User: What surface does this nanobody cover? The target is a DUF5615 domain-containing protein from Candidatus Gottesmanbacteria.

Target sequence: MKFLVDENFHLAIYQFLKDQGYDATSVAKDYSSFEDLEILSIANKEKRVIITNDKDFGFLIYQQKLPHKGIILFRLKSELSELKIERLKVLFLKKLEFSDSFIVITENRIRIKGAGSII

Starting nanobody: EVQLVESGGGLVQAGGSLRLSCVASGITGPLETMAWYRQPPGNERDWVATINGDDTNYADSVKGRFTVSRDNAKNTLYLQMNSLEPEDTATYYCWDLNRIIWGQGTLVTVSS

Expert: It covers a helical face around target L37 and S41, and the neighbouring stretch from Q63 to P67, where hydrophobic side chains lie among polar groups. Numbering runs sequentially along each chain and follows no antibody scheme. All structures and outcomes here are computed, with no experiment behind them.

User: The first round makes the substitution I100→V in the binder's CDR3. What happens?

Expert: Predicted affinity stays about the same. Isoleucine rests against target F34, while the smaller valine also meets E38, S41 and I42. The extra contacts bring no clear benefit, so the starting sequence remains the working design.

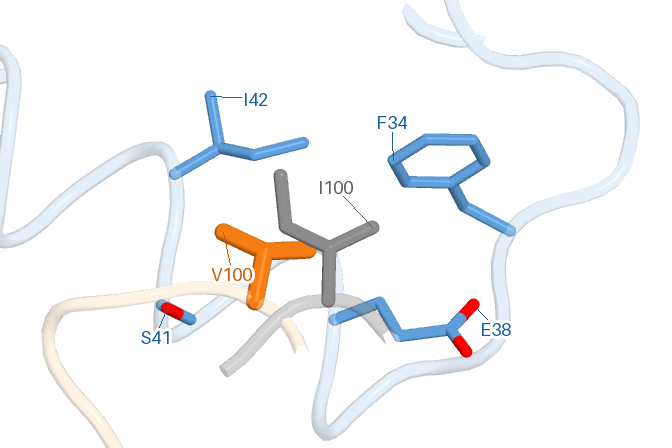
I100→V is shown with the old side chain in gray, the new one in orange, and target F34, E38, S41 and I42 in blue. Each close-up shows one of several predicted models, with close polar atoms joined by dashes; the discussion ignores those that don't recur across predictions.

User: What about T33→Y in CDR1?

Expert: That is expected to reduce affinity sharply. Threonine sits against target P67, and with tyrosine the nanobody cannot be placed reliably on the target. The ring may be too bulky, but there are no trustworthy new contacts to confirm it. T33 stays.

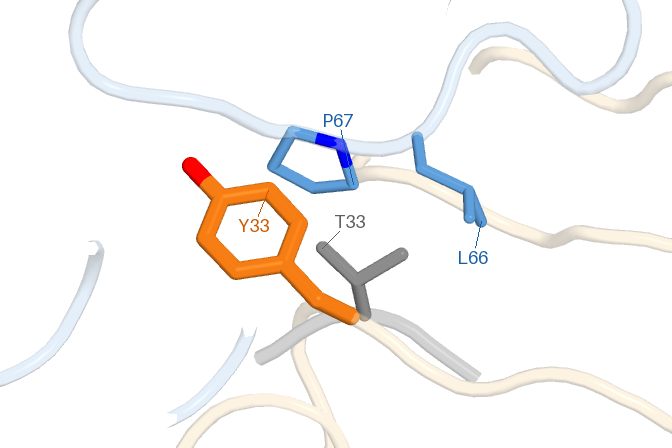
T33→Y is shown beside target L66 and P67.

User: And I100→F?

Expert: Little change in affinity is expected. Phenylalanine trades the contact with target F34 for E38 and S41, while binder L97 gains target L40 and S41 and loses N44. Resizing the hydrophobic side chain seems only to rearrange contacts, and the substitution is not kept.

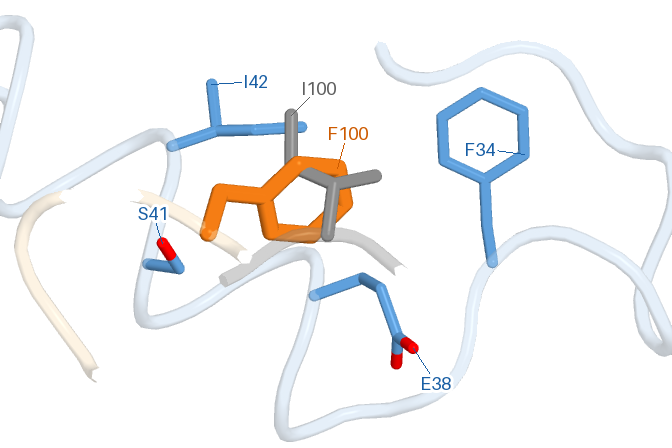
I100→F appears with target F34, E38, S41 and I42.

User: How do W95→F and I100→T fare together in CDR3?

Expert: The pair is expected to enhance affinity. Tryptophan lies against target L37 and L66, whereas the smaller phenylalanine meets L37 and S41. At binder position 100, threonine leaves target F34 for E38 and S41, hydrogen-bonding to S41 and K45 through its side chain and to S41 through its backbone. Elsewhere, binder L97 gains target S41 and L66 but loses N44, and binder W102 gains a hydrogen bond to target E38.

A small hydroxyl-bearing residue plausibly suits this polar side of the helix, though neither substitution can take the credit alone. Both enter the working design.

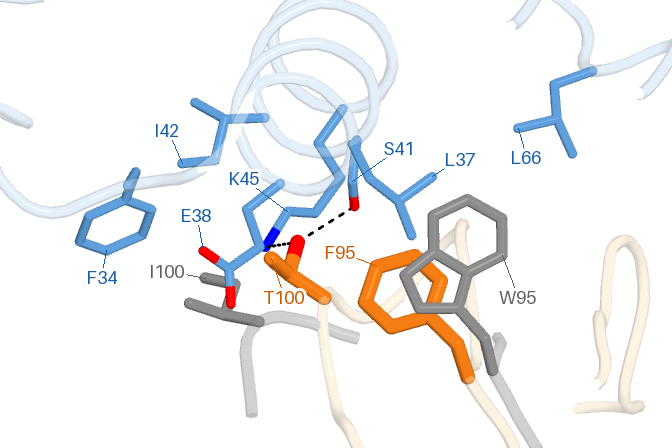
W95→F and I100→T are shown among target F34, L37, E38, S41, I42, K45 and L66.

User: From there, what do T33→S and T100→Q do?

Expert: A large drop in affinity is predicted. In the working design, T33 touches target P67 and T100 bonds to target S41 and K45, but the variant has no dependable binding arrangement. Serine lacks a methyl group and glutamine carries its polar group farther out, so either could be responsible. Neither is kept.

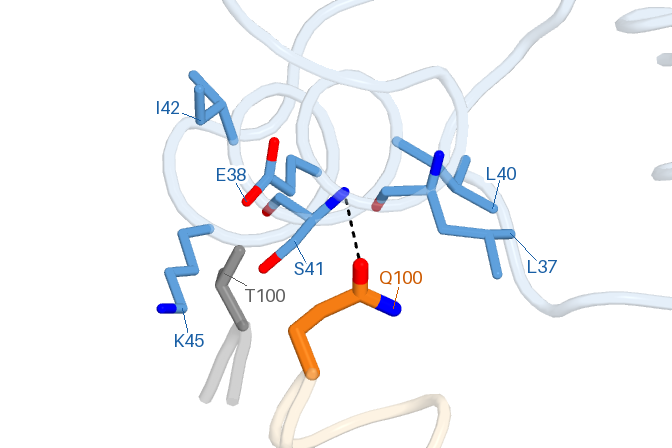
T100→Q is drawn with target L37, E38, L40, S41, I42 and K45.

User: What if the only substitution is T100→D?

Expert: Expected affinity falls steeply. Threonine's hydrogen bonds to target S41 and K45 have no counterpart to inspect, because the new complex is too uncertain. Aspartate could in principle pair with target K45, but its negative charge would also lie near E38, which may repel it. T100 stays.

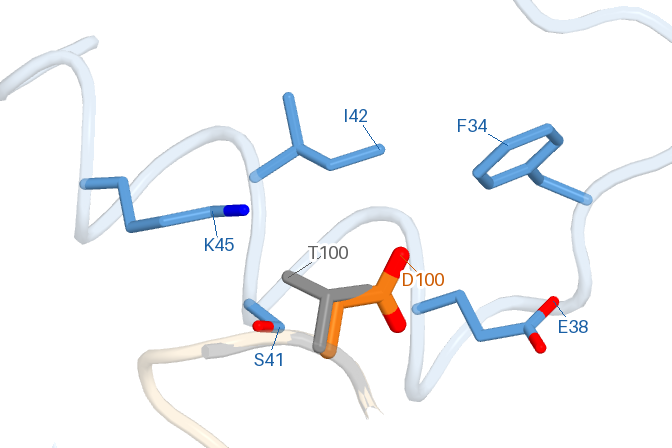
T100→D is laid onto the earlier design's pose, near target F34, E38, S41, I42 and K45.

User: How does T33→Y behave now that the working design carries F95 and T100?

Expert: It is again expected to reduce affinity greatly. The model in which threonine meets target P67 gives way to one with no reliable placement. The altered CDR3 apparently does nothing to accommodate tyrosine, so threonine remains.

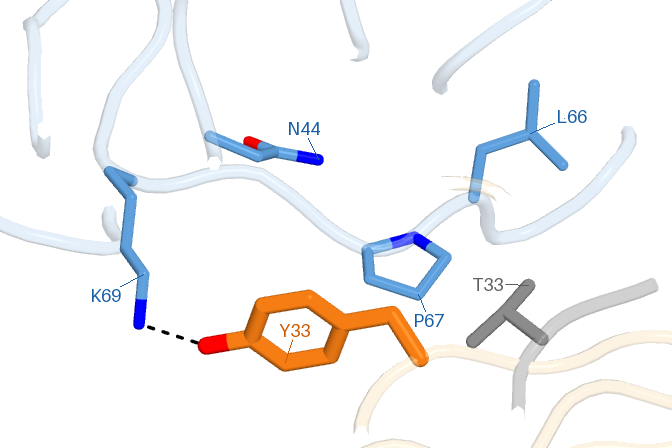
T33→Y appears with target N44, L66, P67 and K69.

User: What does D96→L do in CDR3?

Expert: The prediction is a severe loss of affinity. Aspartate only grazes target S41, yet leucine leaves no convincing complex, so the contacts do not explain the result. D96 may help shape the loop, and it is retained.

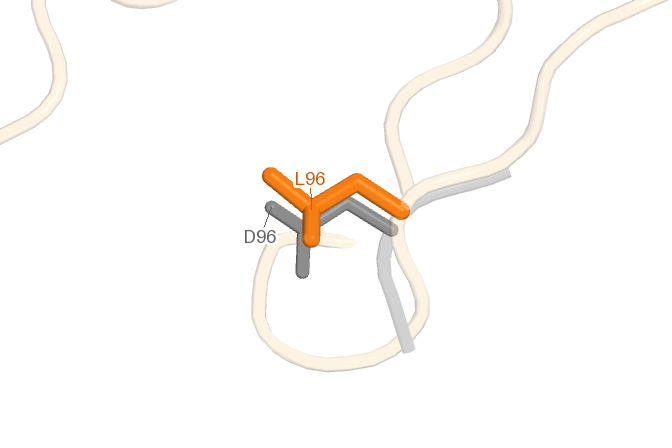
D96→L is shown with no target residue close enough to be drawn.

User: And T33→F?

Expert: Modelled affinity is much lower. No credible arrangement replaces the one with threonine against target P67. Since phenylalanine fares like tyrosine, the tyrosine hydroxyl is unlikely to be the whole problem. The working design is unchanged.

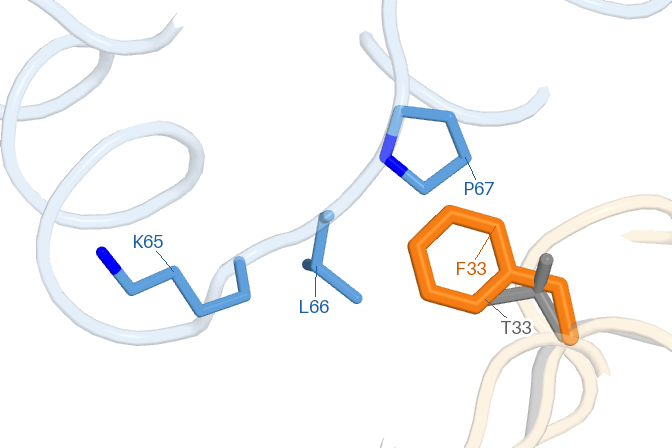
T33→F is overlaid on the earlier design's pose, beside target K65, L66 and P67.

User: What about T33→E?

Expert: Glutamate is expected to reduce affinity heavily and is not adopted. Although target K65 is nearby, there is no reliable model to show a salt bridge. A long, charged side chain may be a poor replacement for compact threonine against the nonpolar ring of target P67.

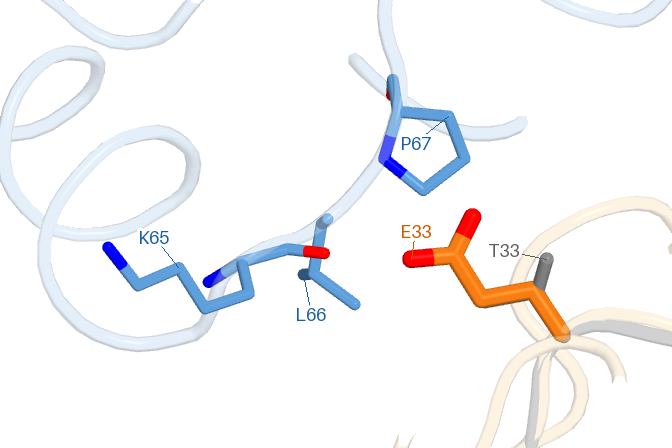
T33→E is placed on the earlier design's pose, with target K65, L66 and P67.

User: The next round pairs N57→F in CDR2 with F95→I. What is the result?

Expert: Together they are expected to reduce affinity by a wide margin. Beforehand, N57 leans on target K65 and F95 on target L37 and S41; afterwards, the nanobody's position is uncertain. One substitution puts a ring in place of a small amide and the other removes a flat aromatic face. Their effects cannot be separated, and both are dropped.

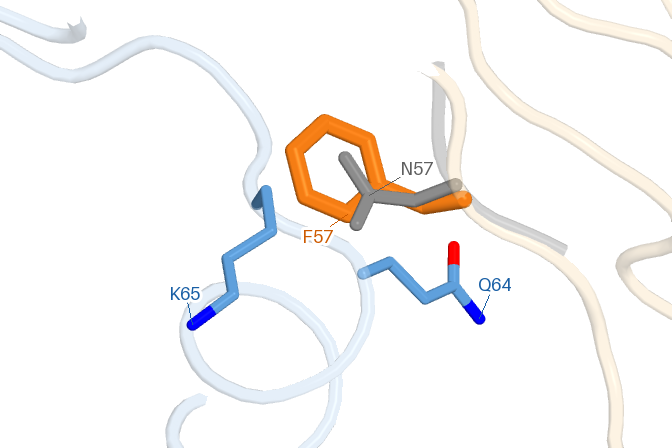
N57→F is shown next to target Q64 and K65.

User: What does T33→S do alone?

Expert: Even this small substitution brings a large predicted fall in affinity. Serine keeps the hydroxyl, but yields no trustworthy complex in which to check the contact with target P67. Excess bulk therefore cannot explain every result here, and threonine's branched shape probably matters for packing or for the loop's conformation. T33 stays. Because serine alone suffices for a large loss, the earlier pairing says little about T100→Q.

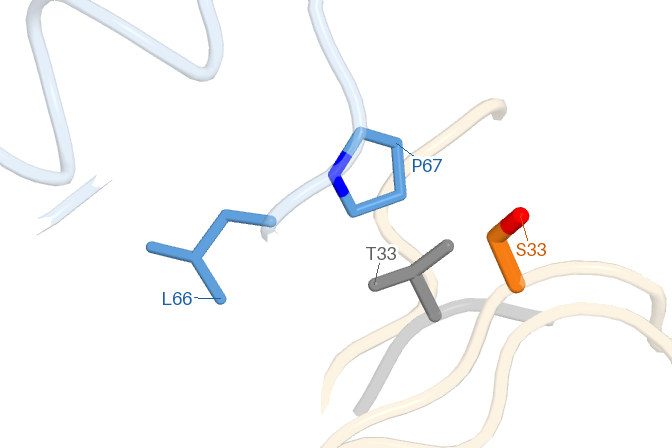
T33→S is drawn beside target L66 and P67.

User: How about L97→F in CDR3?

Expert: This is expected to enhance affinity. Leucine touches target S41, L66 and P67, and phenylalanine keeps these while also reaching L37, L40 and N44. Its backbone still hydrogen-bonds to target S41, although binder T100 loses its own backbone bond to that residue. The broader ring appears to fill the space between the target's helix and loop more fully. F97 joins the working design.

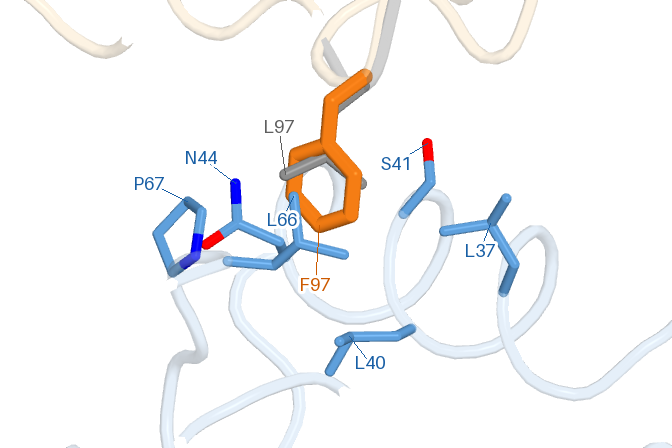
L97→F is shown among target L37, L40, S41, N44, L66 and P67.

User: And F97→V?

Expert: A major reduction in affinity is expected. Phenylalanine spans from target L37 and L40 across to L66 and P67, whereas the valine variant cannot be positioned with confidence. Valine is probably too short to bridge that space, so F97 is retained.

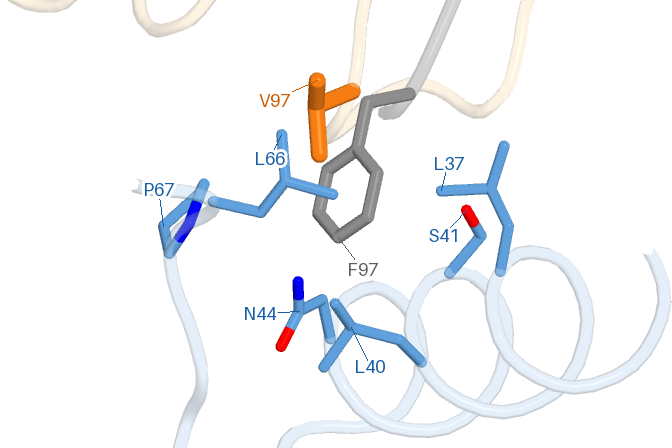
F97→V appears with target L37, L40, S41, N44, L66 and P67.

User: What follows from N57→Y together with T100→I?

Expert: Predicted affinity drops sharply. Tyrosine touches target K65 as asparagine does, and isoleucine keeps threonine's packing against target E38, S41 and I42. Without the hydroxyl, however, the hydrogen bonds to target S41 and K45 disappear. Binder F95 also loses touch with target S41, and binder W102 loses its bond to target E38. The missing polar contacts are a plausible cause, though N57→Y may contribute. Neither is carried forward.

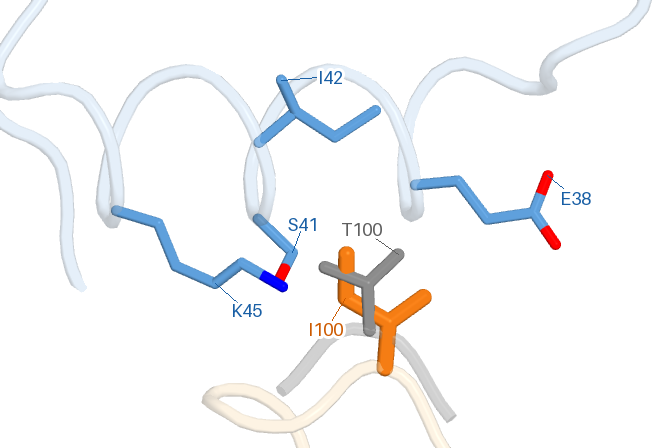
T100→I is drawn with target E38, S41, I42 and K45.

User: What does F97→Y do?

Expert: Tyrosine is expected to enhance affinity. It preserves the ring's contacts with target L37, L40, S41, N44, L66 and P67, along with the backbone bond to S41. Its hydroxyl adds hydrogen bonds to the target backbone at L40 and P67, which likely anchors the ring to both helix and loop. Y97 enters the working design.

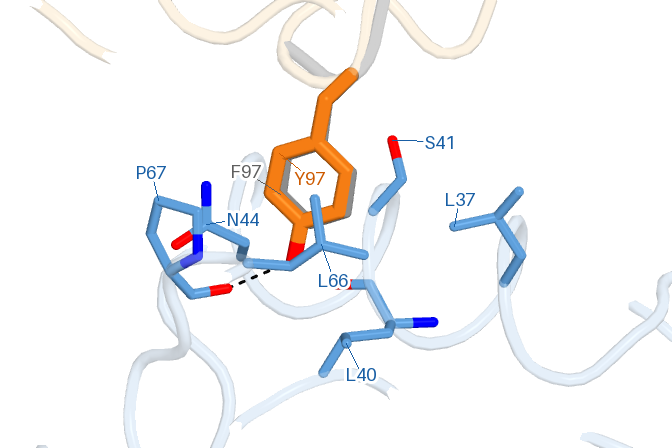
F97→Y is shown among target L37, L40, S41, N44, L66 and P67.

User: Which design comes out best overall?

Expert: The one carrying W95→F, L97→Y and I100→T. Its predicted affinity is far better than that of the starting nanobody, and its interface is modelled with confidence.

Final design: EVQLVESGGGLVQAGGSLRLSCVASGITGPLETMAWYRQPPGNERDWVATINGDDTNYADSVKGRFTVSRDNAKNTLYLQMNSLEPEDTATYYCFDYNRTIWGQGTLVTVSS

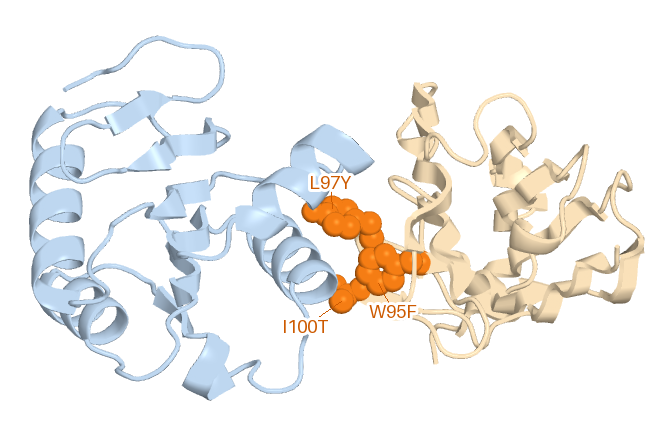
The whole final complex is shown with the target in pale blue, the binder in pale orange, and the side chains that differ from the start as orange spheres.

User: So what does this target want from a binder?

Expert: The predictions favor an aromatic ring at binder position 97, best of all tyrosine, which packs between helix and loop and bonds to the backbone of each. They also favor, as a pair, phenylalanine at 95 against target L37 and threonine at 100 offering a hydroxyl to target S41 and K45. Position 33 does best with threonine against target P67.

Around these, binder Y37 and W102 cover target L37 and bond to Q64 and E38 respectively. Binder W47 rests on target Q63 and Q64, and binder T50 bonds to the backbone of target Q64, though none of these supporting positions is varied. Binder N57 lies against target K65.

The predictions argue against aromatic rings, glutamate or serine at binder position 33, leucine at 96, valine at 97 and aspartate at 100. They also disfavor N57→F with F95→I and N57→Y with T100→I, where the evidence applies only to each pair.